# Mutating a minibinder against an Actinomycetota CBS and ACT domain-containing protein

Target sequence: MLKVRDSMTRDVVTLGPEASVAQAWEIVRGRGVRHIPIVEDGRLVGLVSDRDLRDASPIRKSSDGGEDENVFGWSSMRDIMTRKPVTISPFDTIEHAAREIYERRIGCLPVVDGGELVGIITSADMMRTLIELFGAGKPGTWVEVEVADEPGALAGIVDTVSERHVNLASVFVAPGHRVSDKVIALRLETTNPKGIVGALGEAGYSVEVVESSESVETTHREK

Starting binder: DDDDDDDFEEEALELFVRLVELSKSPDEKNRKKVRKIRRKLLKYLKEYYDKRNGGDFFFEFFFAS

Structure prediction before any mutation:
């Protein structure tokens, strides 16, 4: 099972509670991050998001073009941070992290081990992890092959795919339409699935193309 | 934009959590749900990736024609 430590962002820029909103904006814009953990004396004491910074900076231009010092002058992390943010362990599962993010409607979990901040995990980190896990991050073809739920079913499919020199980005087993069946779900690293789908059909497999990327080279093969 | 990405991410994570829960003990009633959730999650992940990496316009065009 994938763990939080496998998906978390380890290179975390932090600020102290005395840091200004301007310093936080520099990090958000300069690093392209949306959350900054606030650390004091080696301990996580808060979390600030780009939304917190935006809400803390209600700039209203007057008719004379001046800016109110209150918009920028009140601004330390201690004043705006979420105190006692929800945290997670690097040894927790990805499913647990996903549940916390979804159910609490938060965008980030600081990762703490032994009282020490060791990373953050965001909903974007989770999306990247799921994309990698399911093989969605490359052009390719998603197929499902329904087979009898018996030993050796996967080996025949993999042999057929390998004979066609098509790489598998992911493979997983899922329940079939009937209790007696299972689905082998494959992400094939090809944008021209006709050959491999045909080979699977000739081998006797029931194949469904669920999703396919199309390449420009396909049009040059008509002759 | 950023707001659409947040909603999309939340929906994808919900689907993932549901998929893991239902896959632990699929019964006959849940088999169609597992398949539907799986396919919806895969579509969301692909769309999210494509949006951030220039998109796969040819995929949609090819199936539409």
């Amino acid at each position: 099972m994938l763990k939080v430590r496998d998906s978390m962002t380890r290179d975390v820029v932090t600020l102290g509670p005395e840091a200004s909103v301007a310093q936080a904006w520099e990090i958000v814009r300069g690093r392209g991050v949306r959350h900054i953990p606030i650390v004091e004396d080696g301990r996580l004491v808060g979390l600030v998001s780009d939304r917190d910074l935006r809400d803390a900076s209600p700039i209203r231009k007057s008719s004379d073009g001046g800016e109110d010092e209150n918009v920028f002058g009140w601004s330390s992390m201690r004043d705006i941070m979420t105190r006692k943010p929800v945290t997670i362990s690097p040894f927790d599962t990805i499913e647990h992290a996903a549940r916390e993010i979804y159910e609490r409607r938060i965008g980030c979990l600081p990762v703490v081990d032994g009282g020490e901040l060791v990373g953050i995990i965001t909903s974007a980190d989770m999306m990247r992890t799921l994309i990698e896990l399911f093989g969605a991050g490359k052009p390719g073809t998603w197929v499902e092959v329904e087979v009898a739920d018996e030993p050796g079913a996967l080996a025949g499919i993999v042999d057929t795919v390998s004979e066609r020199h098509v790489n598998l980005a992911s493979v997983f087993v899922a329940p079939g339409h009937r209790v007696s069946d299972k689905v082998i779900a494959l992400r094939l690293e090809t944008t021209n699935p006709k050959g491999i789908v045909g080979a699977l059909g000739e081998a006797g497999y029931s194949v469904e193309v669920v999703e396919s990327s199309e390449s420009v080279e396909t049009t040059h093969r008509e002759k | 934009d950023d707001d659409d990405d947040d909603d999309f991410e939340e929906e994808a994570l919900e689907l993932f959590v549901r998929l893991v829960e239902l896959s632990k003990s699929p019964d006959e009633k849940n088999r169609k749900k597992v398949r539907k959730i799986r396919r919806k999650l895969l579509k969301y992940l692909k769309e999210y990736y494509d949006k951030r990496n220039g998109g796969d316009f040819f995929f949609e065009f090819f199936f539409a024609s």

All structures and outcomes here are computed predictions, and none has been checked by experiment.

## Round 1: valine 17 to isoleucine

The valine 17 to isoleucine variant was predicted to bind the target worse. In the binder's first helix, Val17 lay against target Ala98 and Arg99. Isoleucine kept both and reached Tyr102, but binder Glu9 lost its hydrogen bond to target Ser123. The extra methyl group may have disturbed how the helix sat.

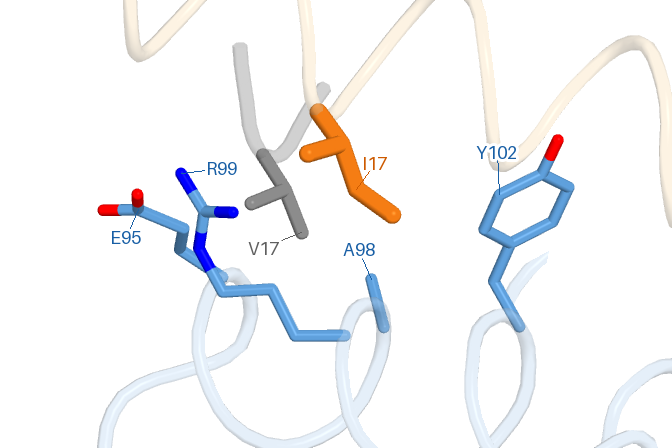
Valine 17 to isoleucine beside Glu95, Ala98, Arg99 and Tyr102, with the old side chain gray, the new one orange and target residues blue. The close-ups each come from a single predicted structure, whose polar contacts are dashed; the text follows the consensus of the predictions, so the two can differ.

## Round 2: glutamate 9 to glycine

When glutamate 9 was changed to glycine, predicted binding went down. Glu9, also in the first helix, had hydrogen-bonded to target Ser123 and packed against it and Met127. Glycine merely grazed Met127. The lost side chain probably explained the drop, perhaps along with glycine's tendency to destabilize helices.

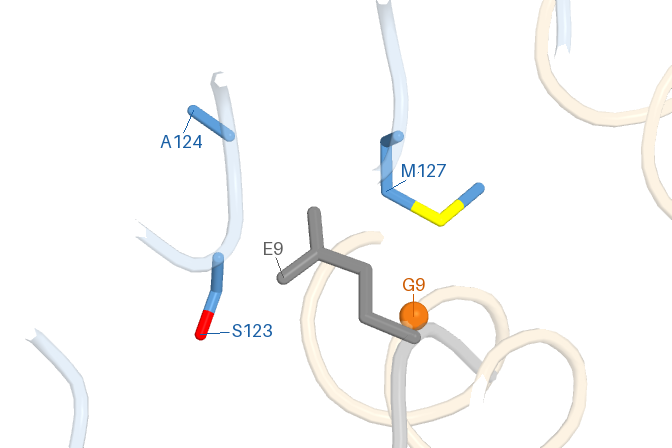
Glutamate 9 to glycine, with target Ser123, Ala124 and Met127.

## Round 3: phenylalanine 59 to leucine

With phenylalanine 59 mutated to leucine, modelled binding stayed level. This third-helix residue had rested on target Glu211, whereas leucine made no lasting contact, so the ring seemed to contribute little. The starting design remained the current lead.

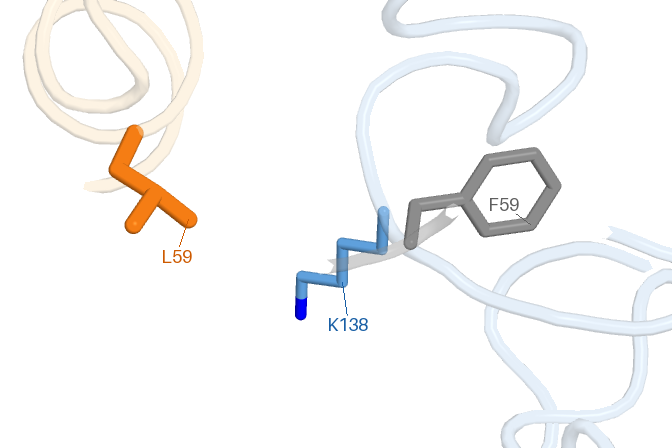
Phenylalanine 59 to leucine near target Lys138, with the old binder superposed on the new pose.

## Round 4: tyrosine 48 to glutamate

The tyrosine 48 to glutamate variant was predicted to bind far worse. From the second helix, Tyr48 had covered target Met127 and Ile131. Glutamate still touched both, but the binder shifted, breaking the Glu9 hydrogen bond and pulling its Leu45 off target Met127. A carboxylate is costly to strip of water, and it was probably a poor cover for this hydrophobic patch.

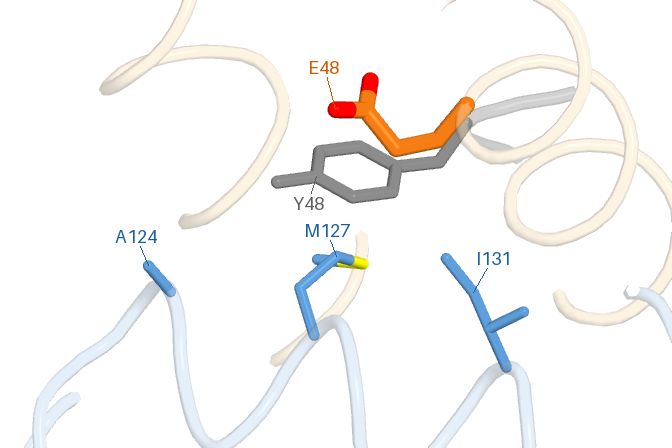
Tyrosine 48 to glutamate, with target Ala124, Met127 and Ile131.

## Round 5: leucine 19 to isoleucine

Changing leucine 19 to isoleucine lowered predicted binding. Leu19, in the first helix, had only brushed target Phe134. Isoleucine lost that contact, the binder moved, and its Lys24 came near the like-charged target Arg99. With so little direct contact at stake, I suspect that branching close to the backbone upset the binder's own packing.

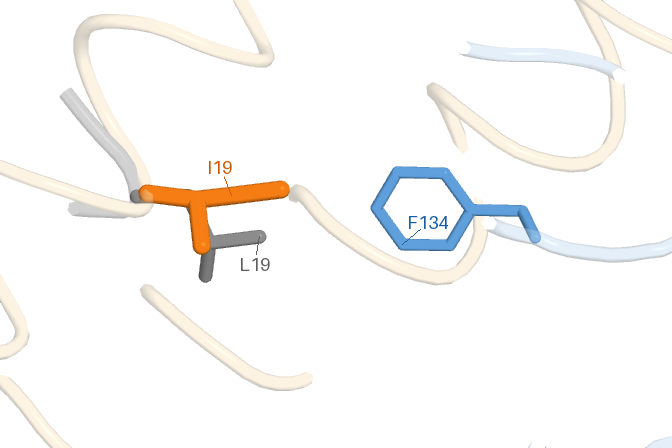
Leucine 19 to isoleucine, with target Phe134.

## Round 6: arginine 31 to glutamate

With arginine 31 mutated to glutamate, computed binding fell. Arg31, in the second helix, had lain along Pro175 and Val179 in a target loop. Glutamate instead packed and hydrogen-bonded with His177. Elsewhere, binder Leu19 settled on target Phe134, while binder Arg38 left target Phe172. The new contacts apparently did not make up for arginine's reach along the loop.

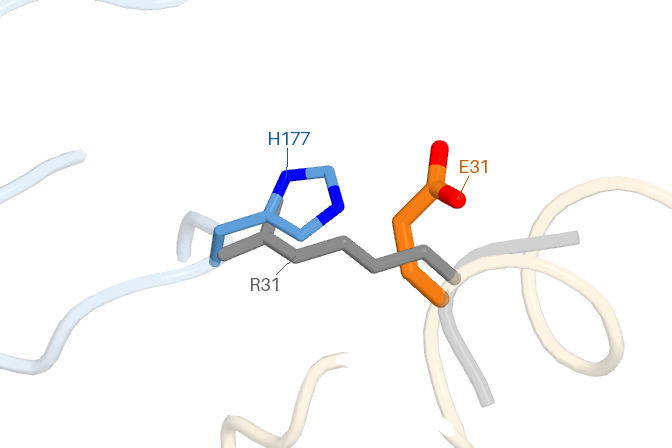
Arginine 31 to glutamate near target His177, with the old binder superposed on the new pose.

## Round 7: aspartate 56 to serine

The aspartate 56 to serine variant was predicted to bind about as well as the current lead. Neither side chain at this loop position engaged the target consistently, which probably explained the tolerance. Binder Glu10 gained packing on target Tyr102, and binder Pro26 lost it on target Pro175. The mutation was not kept.

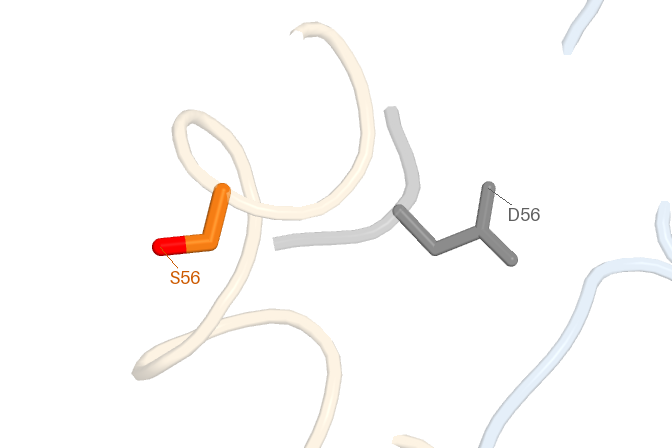
Aspartate 56 to serine, with the old binder superposed on the new pose and no target residue close enough to draw.

## Round 8: leucine 42 to phenylalanine

When leucine 42 became phenylalanine, predicted binding went up. Leu42, in the second helix, had packed only against target Trp142. Phenylalanine kept that contact and added Phe134, Ala136, Arg187 and Glu211, suggesting that the broad ring filled space leucine had left open. Binder Glu10 again met target Tyr102, and binder Glu21 drew near the like-charged target Glu103. This variant became the current lead.

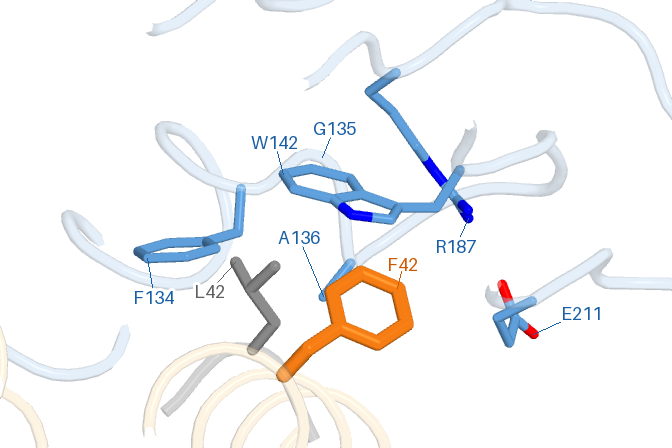
Leucine 42 to phenylalanine among target Phe134, Gly135, Ala136, Trp142, Arg187 and Glu211.

## Round 9: arginine 38 to leucine

With arginine 38 mutated to leucine, modelled binding held steady. One helical turn from binder Phe42, Arg38 had formed a salt bridge with target Glu144 and packed on Trp142 and Phe172. Leucine packed on Phe134 and Trp142, while binder Arg35 took up salt bridges to target Glu144 and Glu146. That handover may have offset the lost charge. The current lead kept arginine.

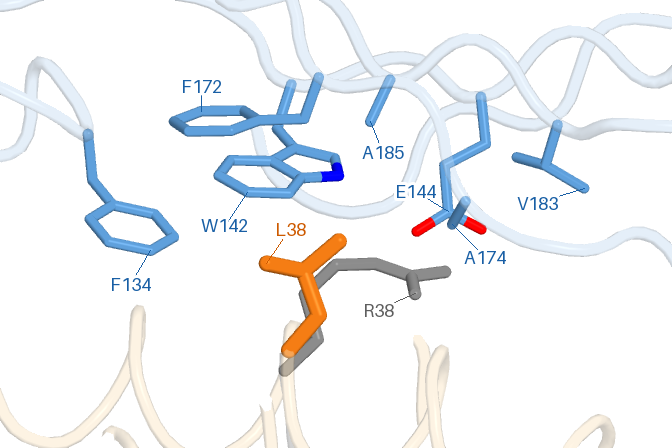
Arginine 38 to leucine, with target residues including Phe134, Trp142, Glu144 and Phe172.

## Round 10: lysine 46 to glutamine

The lysine 46 to glutamine variant was expected to bind about as well. Lys46, further along the second helix, had just skimmed target Ala136 and Glu211. Glutamine packed on the former and hydrogen-bonded to the latter, but perhaps gained little over bonding to water. It was not carried forward.

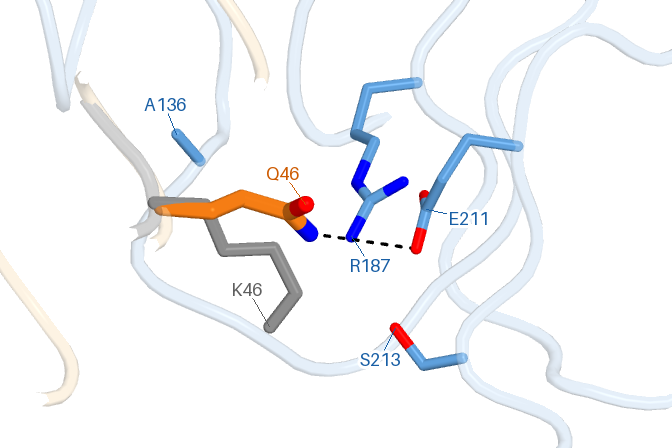
Lysine 46 to glutamine, with target Ala136, Arg187, Glu211 and Ser213.

## Round 11: glutamate 21 to glutamine

Changing glutamate 21 to glutamine left predicted binding essentially unchanged. In the first helix, Glu21 had packed and formed a salt bridge with target Arg99, but also sat near target Glu103. Glutamine hardly reached Arg99. Removing an attraction and a repulsion together may have evened out, and glutamate stayed.

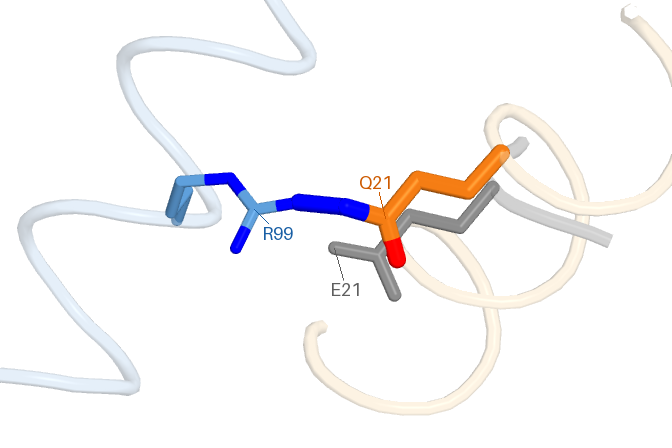
Glutamate 21 to glutamine, with target Arg99.

## Round 12: glutamate 10 to methionine

With glutamate 10 mutated to methionine, computed binding rose. Glu10, in the first helix, had formed a salt bridge with target Arg105 and rested on Tyr102. Methionine gave up the bridge and packed against Ile101 as well as Tyr102. Binder Leu13 also gained target Ala98, and binder Glu21 no longer crowded target Glu103. Burying nonpolar surface was probably worth more here than the ion pair. This variant, which retained Phe42, became the current lead.

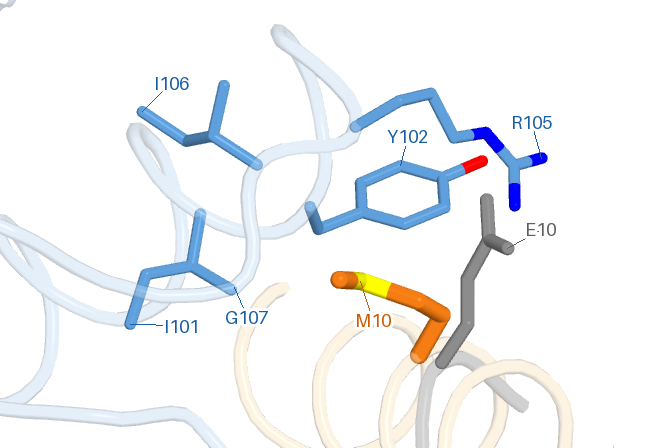
Glutamate 10 to methionine, with target Ile101, Tyr102, Arg105, Ile106 and Gly107.

## Round 13: valine 34 to isoleucine

The valine 34 to isoleucine variant was predicted to bind about as well as the current lead. In the second helix, Val34 had grazed target Pro175, and isoleucine packed against it more fully. The added surface was presumably too small to matter, and valine was retained.

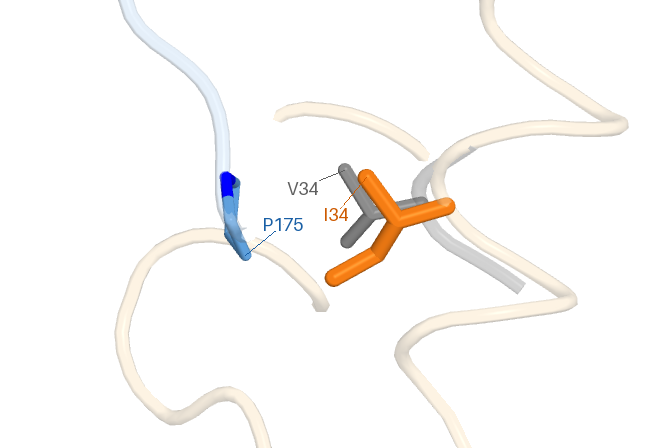
Valine 34 to isoleucine, with target Pro175.

## Round 14: phenylalanine 62 to leucine

When phenylalanine 62 was changed to leucine, modelled binding stayed put. Neither residue at this third-helix position made sustained contact with the target, so there was probably little to gain or lose. The current lead was unchanged.

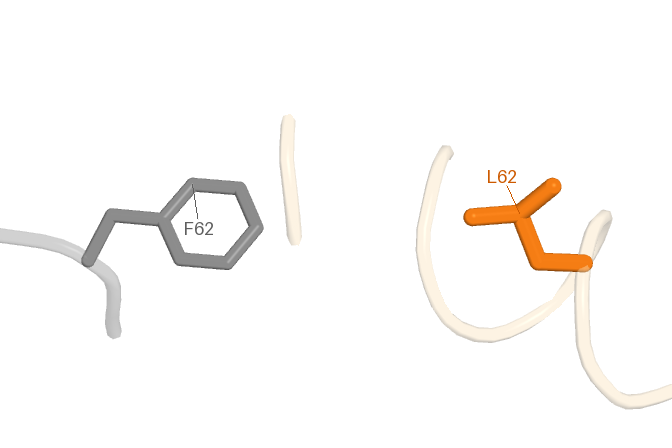
Phenylalanine 62 to leucine, with the old binder superposed on the new pose and no target residue within drawing range.

## Round 15: aspartate 2 to glutamate

With aspartate 2 mutated to glutamate, predicted binding stayed level. Asp2, in the binder's N-terminal loop, had only brushed target Arg34. The longer glutamate formed a salt bridge with target Arg54 but also approached Asp50, and these effects may have cancelled. The mutation was not kept.

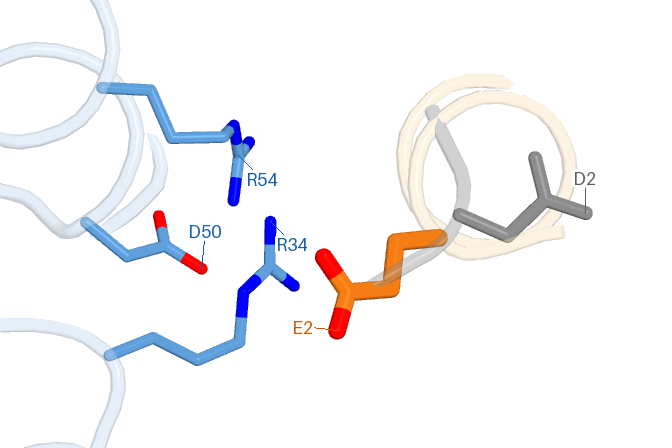
Aspartate 2 to glutamate, with target Arg34, Asp50 and Arg54.

## The final design

The best design came from round 12 and carried leucine 42 to phenylalanine and glutamate 10 to methionine. It was predicted to bind better than the starting design, with a confidently modelled interface.

Final binder: DDDDDDDFEMEALELFVRLVELSKSPDEKNRKKVRKIRRKLFKYLKEYYDKRNGGDFFFEFFFAS

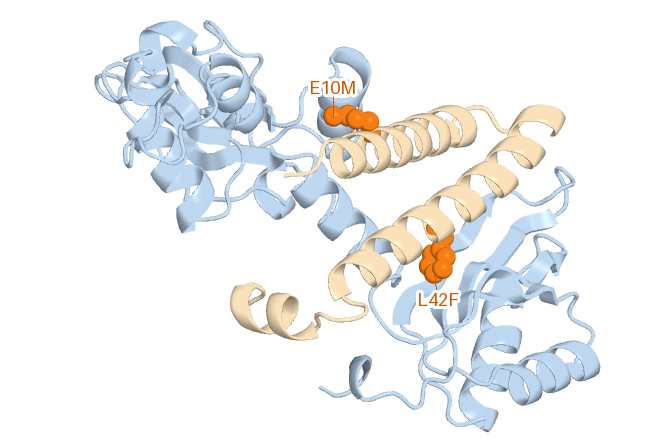
The final complex, with the target pale blue, the binder pale orange and the side chains that differ from the start as orange spheres.

## What this target wants from a binder

The predictions favored nonpolar packing from two binder helices. On the first, they favored methionine over glutamate at position 10, against target Ile101 and Tyr102, and a position 9 side chain able to hydrogen-bond to target Ser123. On the second, they favored aromatic rings at position 42, beside target Phe134 and Trp142, and position 48, over Met127 and Ile131. A long arginine at position 31 suited the target's Pro175 loop. Binder Leu13, Phe16 and Leu45 also packed extensively, though they were never varied.

The models argued against glutamate at position 31 and especially 48, glycine at 9, and isoleucine at 17 or 19. Individual salt bridges at positions 21 and 38 appeared dispensable, and new polar contacts at 2 and 46 brought no predicted gain. Filling space against the target's hydrophobic and aromatic residues looked most rewarding, provided the surrounding contacts held.